# Tuning a nanobody against a Sphingomonadaceae Omp19-domain protein

The target was an alkaline proteinase inhibitor/outer membrane lipoprotein Omp19 domain-containing protein from Sphingomonadaceae, possibly just one domain of it.

Target sequence: MMRVRYVAGILLALAATPAAARPASEIERYYLGRYVVKTEDSARTVCRAEIAWADDVGGEFVATGCGAVPAIAESARWFFDEDKGEVRFEDPLHKSRFRLRETDAGFIAILPDESRYWFENAPKPASKPARRARRRS

Starting nanobody: QVKLQESGGGLVQPGESLTLSCAVSVRISSIAVLGWYRQAPGKQREMVASILTLRFTKYLDSVKGRFTVSRDNTKNTVKLQMNSLKPEDTAIYYCNAKGREGDDIVQYWGQGTQVTVSS

The predicted pose of the binder on its target:
Amino acid sequence: MMRVRYVAGILLALAATPAAARPASEIERYYLGRYVVKTEDSARTVCRAEIAWADDVGGEFVATGCGAVPAIAESARWFFDEDKGEVRFEDPLHKSRFRLRETDAGFIAILPDESRYWFENAPKPASKPARRARRRS
Amino acid sequence: QVKLQESGGGLVQPGESLTLSCAVSVRISSIAVLGWYRQAPGKQREMVASILTLRFTKYLDSVKGRFTVSRDNTKNTVKLQMNSLKPEDTAIYYCNAKGREGDDIVQYWGQGTQVTVSS
């Protein structure tokens, strides 16, 4: 005996819940900041970089004056790779460009050609000038 | 301000085990990097073990397979299990915590606990 059941069509509105913005985790926060990029062997300043976080998009990276080092200059995004204990940087097309590790001597960037650069915390903004000593005698 | 207090050091025979413990004054889930350093007389302080995430730890090569670092978020402690101790492990062991505060990486150190492995 076949039973025909009327199934009322329920139009389920697929309400896409907006992804909640999230703050950086403690390990992500550890890497945030402004950096001076220096050659590994001579510690010569090459350029500057900022590792940043935007709650709605995640890891952001800005390189300034890094044209001599395209892997760094072209990177725009980063994430912490928990399995490898390192930060990985990507260009806007999600191509992997370089990685950053903590060592006893500081943060070291490692490029695909195995060249290495220190990421050193940038000096604080210039302090106010010390008051000039008045000239005497 | 993060305060660290080590315990568990002492005098042991070669081949014996010790567990060092480090009590932390803030929730350890709020600290990015936790670890242990040691300094023997006449030597530079060296990293022994570091724990960055639940899934990634680093060890000094000479202690791999013998020492294990762990976090206990419930007891708010960091532990160092030291097995198969050797005289060359004799040192003051320090608990270390690292985090970002503003523009700077800040480190906190405990007072240290002596580990002596008799020769």

All structures and binding outcomes here were computed predictions, and none was measured.

## The three CDR loops

The first candidate combined A32Y in CDR1 with D104R in CDR3 (numbering is sequential along each chain). The binder's Ala32 had rested against the target's Ile27 and Tyr30, and its Asp104 had formed a salt bridge with the target's Lys124. Predicted affinity worsened sharply, and no reliable binding pose emerged. Tyrosine may have crowded the target's helix, or arginine may have repelled the lysine. The starting design remained the template for further changes.

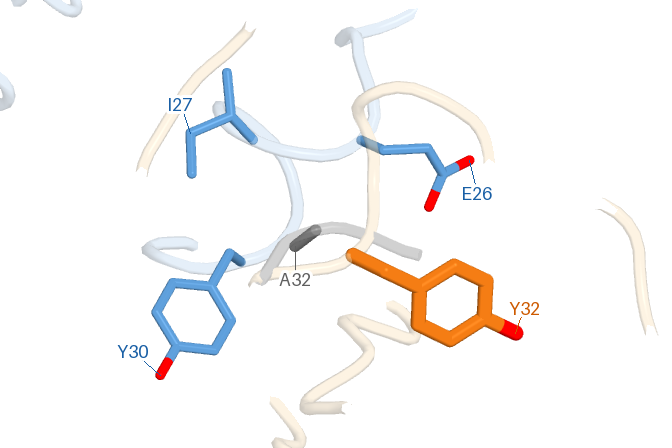
A32Y, overlaid on the earlier pose beside the target's Glu26, Ile27 and Tyr30, with the old side chain gray, the new one orange and target residues blue. Throughout, dashed lines are the polar contacts of just the one model drawn; the text goes by what most predictions agree on, which may be fewer bonds.

Next came L52F, G99F and I105Y. Leu52 had grazed the target's Ile27, Tyr31, Phe80 and Gly85, Gly99 had brushed its Tyr30, and Ile105 had packed against its Tyr30 and Phe107. The computed change in binding was a large decrease, again without a dependable pose. Three new rings may have been too bulky, and none was kept.

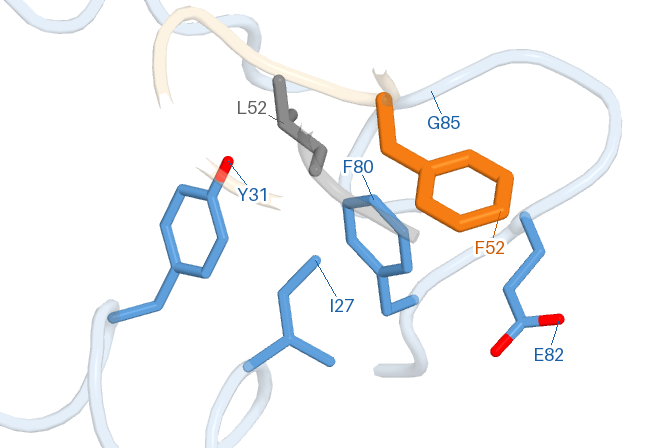
L52F near the target's Ile27, Tyr31, Phe80 and Gly85.

F56M replaced a CDR2 ring that lay against the target's Lys84 and Gly85. The variant was predicted to be strongly affinity-reducing and was dropped. The complex could not be modelled with confidence, suggesting that a flexible hydrophobic chain was a poor substitute for a flat ring.

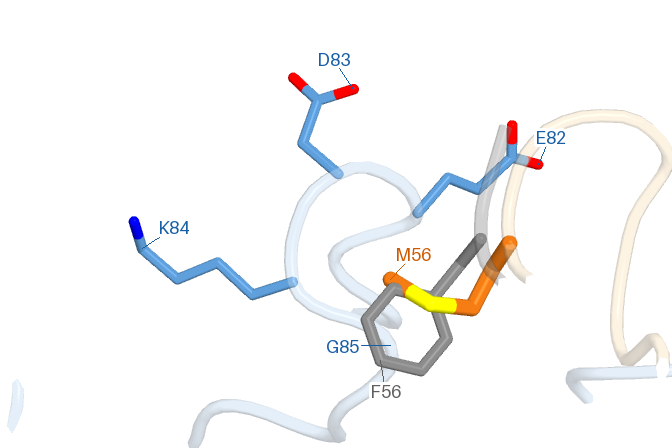
F56M beside target residues Glu82 to Gly85.

## CDR2 and the target's Glu82 loop

T53G and F56H changed that same ring along with Thr53, which had packed against the target's Phe80 and Glu82. Predicted affinity improved greatly, making this the template. His56 kept the ring's packing and hydrogen-bonded to the backbone of the target's Glu82, Asp83 and Gly85. Gly53 made little contact, but the backbone of binder residues 54 and 55 now bonded to Glu82, and framework Tyr37 met the target's Asp104. Glycine may have let the loop settle closer, though the two changes could not be credited separately.

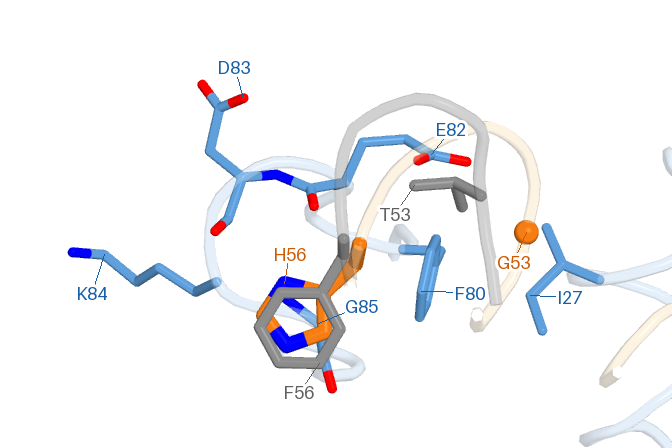
T53G and F56H with the target's Ile27, Phe80 and Glu82 to Gly85.

L54R was then paired with E101R. Leu54 had met the target's Glu82 through both packing and a backbone hydrogen bond, while CDR3's Glu101 had no lasting contact. Computed binding was essentially unchanged, so the template stood. Arg54 kept the bond but lost the packing, Arg101 found no partner, and Leu52 gained packing on the target's Ile27, Phe80 and Gly85. Neither arginine appeared to put its charge to use.

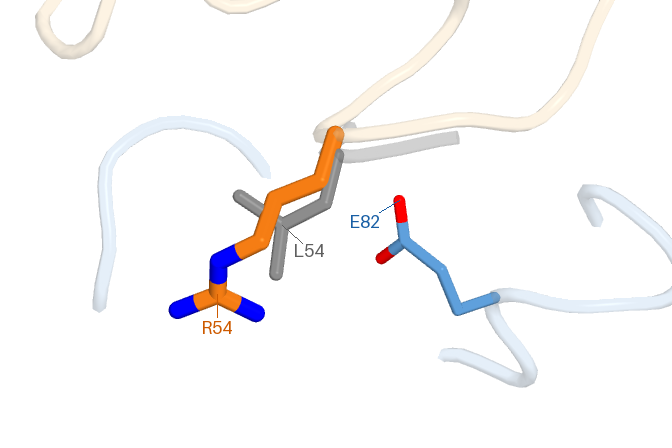
L54R next to the target's Glu82.

## CDR1, CDR2 and the target's helix

A32P altered the alanine sitting on the target's Ile27 and Tyr30. This change was predicted to enhance affinity and was carried forward. Pro32 kept both contacts and reached the target's Glu26, while Leu52 packed against its Ile27, Phe80 and Gly85. Proline's compact ring probably added surface against the helix and may have stiffened CDR1.

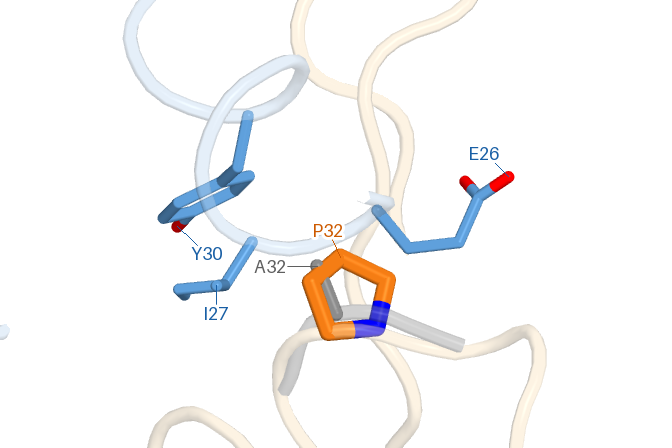
A32P against the target's Glu26, Ile27 and Tyr30.

V33L and L52I followed. Val33 had touched the target's Tyr30, and Leu52 its Ile27, Phe80, Gly85 and Glu102. Predicted affinity worsened, and the pair was set aside. Leu33 additionally reached Glu102, but Ile52 retained only Phe80. The binder also lost His56's bond to the target's Gly85 and Lys58's salt bridge to its Glu102. Even these conservative swaps seemed to disturb the local fit.

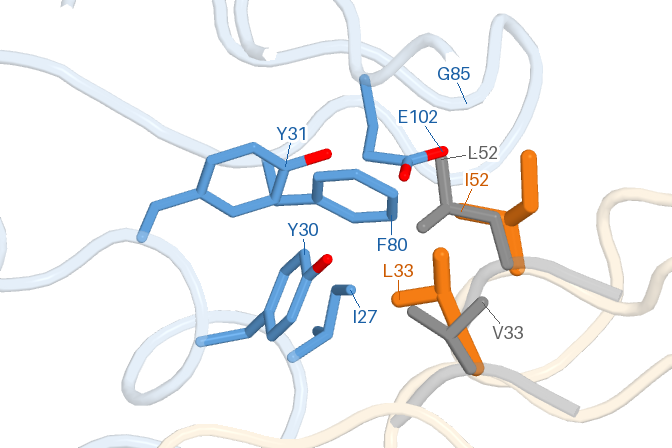
V33L and L52I among the target's Ile27, Tyr30, Phe80, Gly85 and Glu102.

L52F returned with G53S, changing that well-packed leucine and a glycine that only skimmed the target's Ile27, Phe80 and Glu82. The computed result was a large decrease in binding, with no trustworthy pose, and the template stayed. Both changes added volume where there may have been little room.

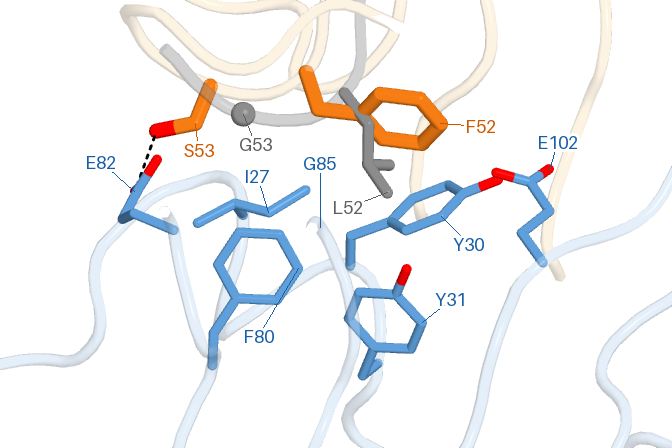
L52F and G53S near the target's Ile27, Tyr31, Phe80, Glu82 and Gly85.

## CDR2 positions 54 to 56

R55H replaced an arginine that packed on the target's Glu82, bonded to it through the backbone and formed a salt bridge with its Asp83. The variant was predicted to be affinity-neutral and was not adopted. His55 kept only the backbone bond, which suggested that the salt bridge was dispensable.

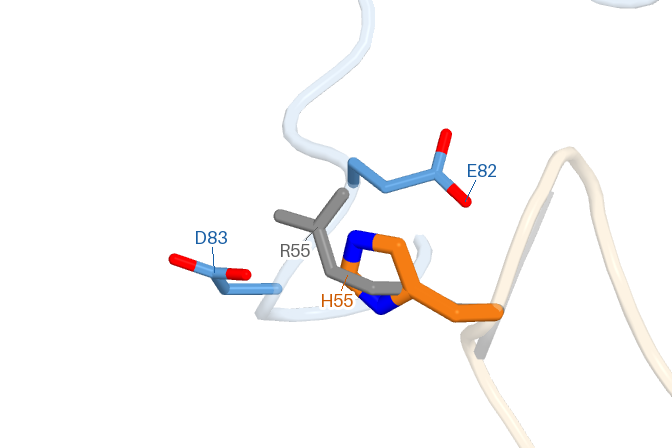
R55H beside the target's Glu82 and Asp83.

L54R was next tried alone, on the leucine that packed against and bonded to the target's Glu82. Predicted affinity was maintained, and the template stayed. Again the packing disappeared while the backbone bond survived, so the main chain appeared to matter more here than the side chain.

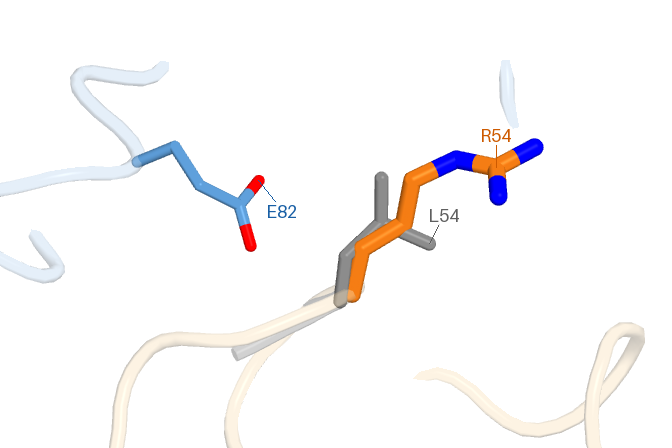
L54R with the target's Glu82.

The following candidate joined L54R to H56E. Leu54 still lay against the target's Glu82, while His56 packed on its Lys84 and Gly85 and bonded to the backbone of Asp83 and Gly85. Computed binding showed a large decrease, and the pair was discarded. Arg54 kept its contacts, but Glu56 lost the hydrogen bonds and Leu52's packing loosened. Since L54R alone had been neutral, glutamate was the likely cause: it lacked a ring, could not donate those bonds when charged, and sat near an acidic loop.

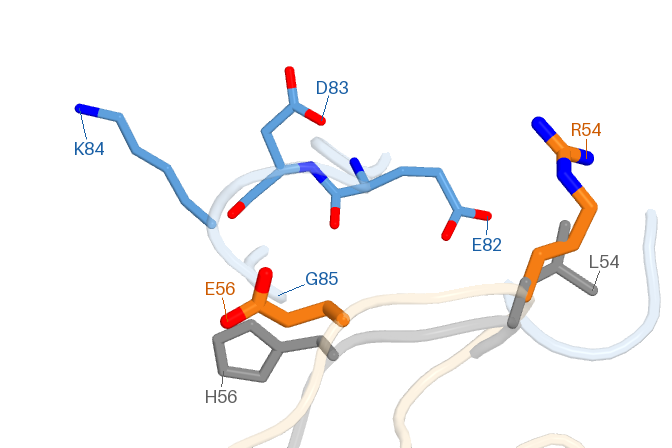
H56E and L54R along target residues Glu82 to Gly85.

## CDR3 and its neighboring loops

R100I changed a CDR3 arginine that packed against the target's Arg29, Tyr30 and Leu32, bonded to their backbone and also bonded to its Tyr35. The variant was predicted to be strongly affinity-reducing, gave no convincing pose and was dropped. Isoleucine had neither the reach nor the hydrogen-bond donors to grip the end of the helix, which probably explained the loss.

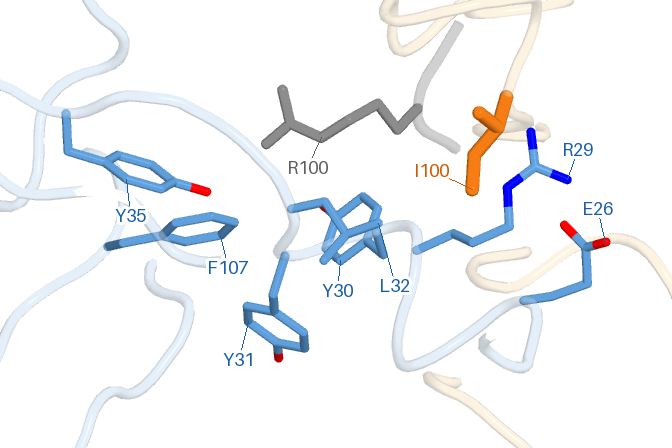
R100I near the target's Arg29, Tyr30, Leu32 and Tyr35.

P32R and H56G replaced the proline on the target's Glu26, Ile27 and Tyr30 and the histidine against its Asp83 to Gly85. Predicted affinity worsened sharply, with no reliable pose, so the template was retained. Arginine may have been too large at one site, while glycine removed the ring at the other.

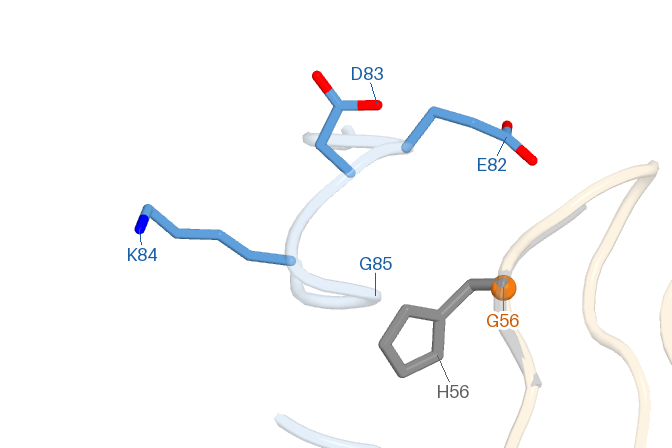
H56G, overlaid on the earlier pose beside target residues Glu82 to Gly85.

L54E, H56F and G99R came together. Leu54 had contacted the target's Glu82, His56 its Asp83 to Gly85, and Gly99 only the edge of its Tyr30. The computed change in binding was an increase, and this became the template. Glu54 kept the backbone bond, Phe56 packed along the target's Asp83, Lys84 and Gly85, and Arg99 made little contact. With histidine's bonds and Leu52's packing lost, the contacts did not explain the gain.

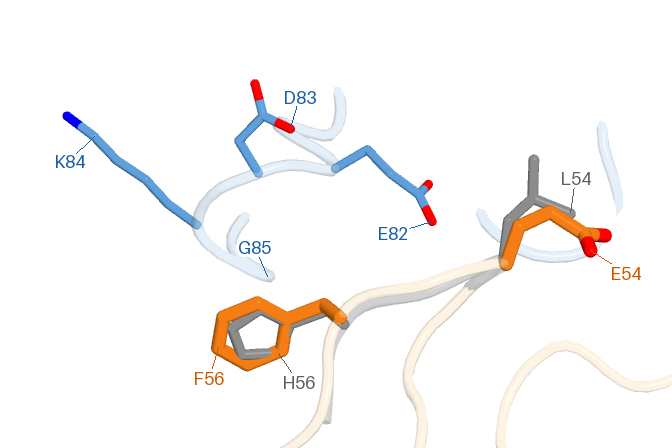
H56F and L54E beside target residues Glu82 to Gly85.

Another candidate carried S29D, R100S and D103E. The binder's Ser29 had grazed the target's Glu26, Arg100 had held its hydrogen-bond network at the helix end, and Asp103 had paired with the target's Lys124. The variant was predicted to reduce affinity and was not kept. Asp29 stayed peripheral and Glu103 preserved the salt bridge, but Ser100 touched only the target's Arg29, and Tyr37 lost its packing on the target's Asp104. The missing arginine network was the likeliest cause.

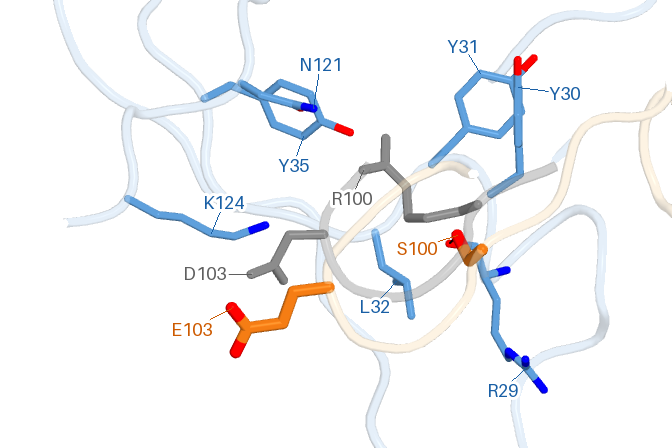
R100S and D103E with the target's Arg29, Tyr30, Leu32, Tyr35 and Lys124.

S29I, R55P and R99L altered two residues that lightly touched the target's Glu26 and Tyr30, plus Arg55, which engaged its Glu82 and Asp83. Predicted affinity worsened greatly, leaving the template in place. Ile29 and Leu99 remained marginal, Pro55 lost the salt bridge, and the backbone bonds from positions 54 and 55 both vanished. Proline lacks a backbone NH, so it plausibly broke what histidine had preserved, although it was not tested alone.

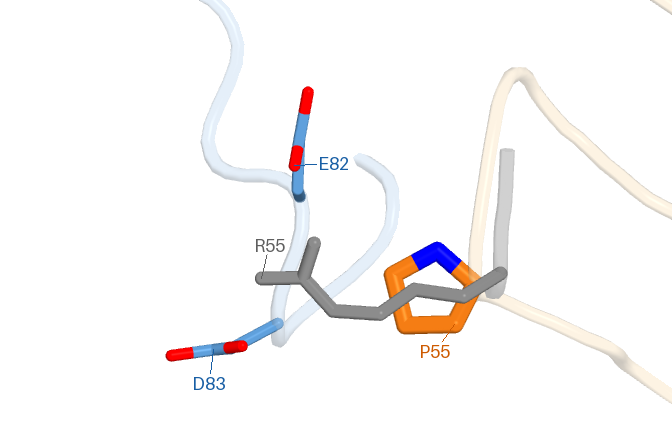
R55P next to the target's Glu82 and Asp83.

G53L, F56S and R100Q changed the glycine near the target's Ile27 and Glu82, the ring on its Asp83 to Gly85, and the arginine at its helix end. Computed binding underwent a large decrease, no credible pose emerged, and the changes were discarded. Crowding at 53, loss of the ring and glutamine's shorter reach could each have contributed.

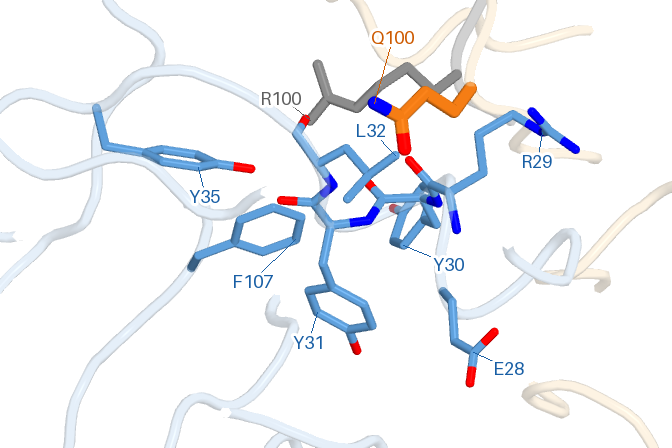
R100Q, overlaid on the earlier pose near the target's Arg29, Tyr30, Leu32 and Tyr35.

## What this target wants from a binder

The best design carried A32P, T53G, L54E and G99R, with position 56 back at phenylalanine. It had a confidently modelled interface and was predicted to bind far better than the start.

Final nanobody: QVKLQESGGGLVQPGESLTLSCAVSVRISSIPVLGWYRQAPGKQREMVASILGERFTKYLDSVKGRFTVSRDNTKNTVKLQMNSLKPEDTAIYYCNAKRREGDDIVQYWGQGTQVTVSS

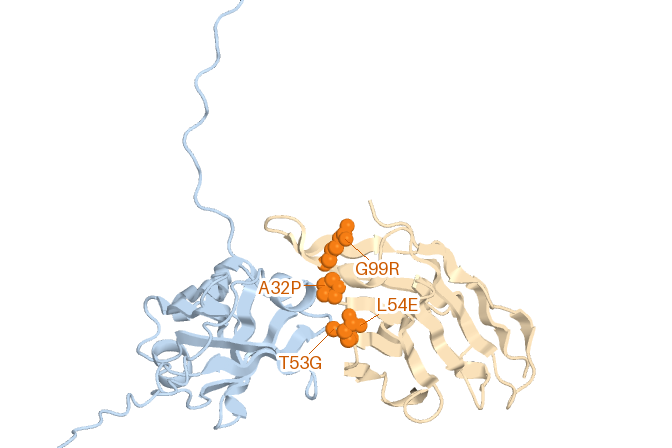
The final complex, with the target pale blue, the binder pale orange and side chains that differ from the start as orange spheres.

At the target's helix, the predictions favored compact Pro32 and Arg100's hydrogen-bond network, with Val33, Lys98 and Ile105 also packing on the target's Tyr30. Along the target's Glu82 loop, they favored glycine at 53, backbone bonds from 54 and 55, and a phenylalanine or histidine ring at 56. Side chains at 54 and 55 appeared more negotiable.

Charged contacts completed the modelled interface: the binder's Lys58 and Lys98 paired with the target's Glu102, Lys98 and Tyr37 engaged the target's Asp104, and the binder's Asp103 paired with the target's Lys124.

The predictions argued against replacing Arg100 or removing the ring at 56. Large residues at 32, replacements for Leu52, added bulk at 53 and proline at 55 also looked unfavorable, though these were only tried alongside other changes.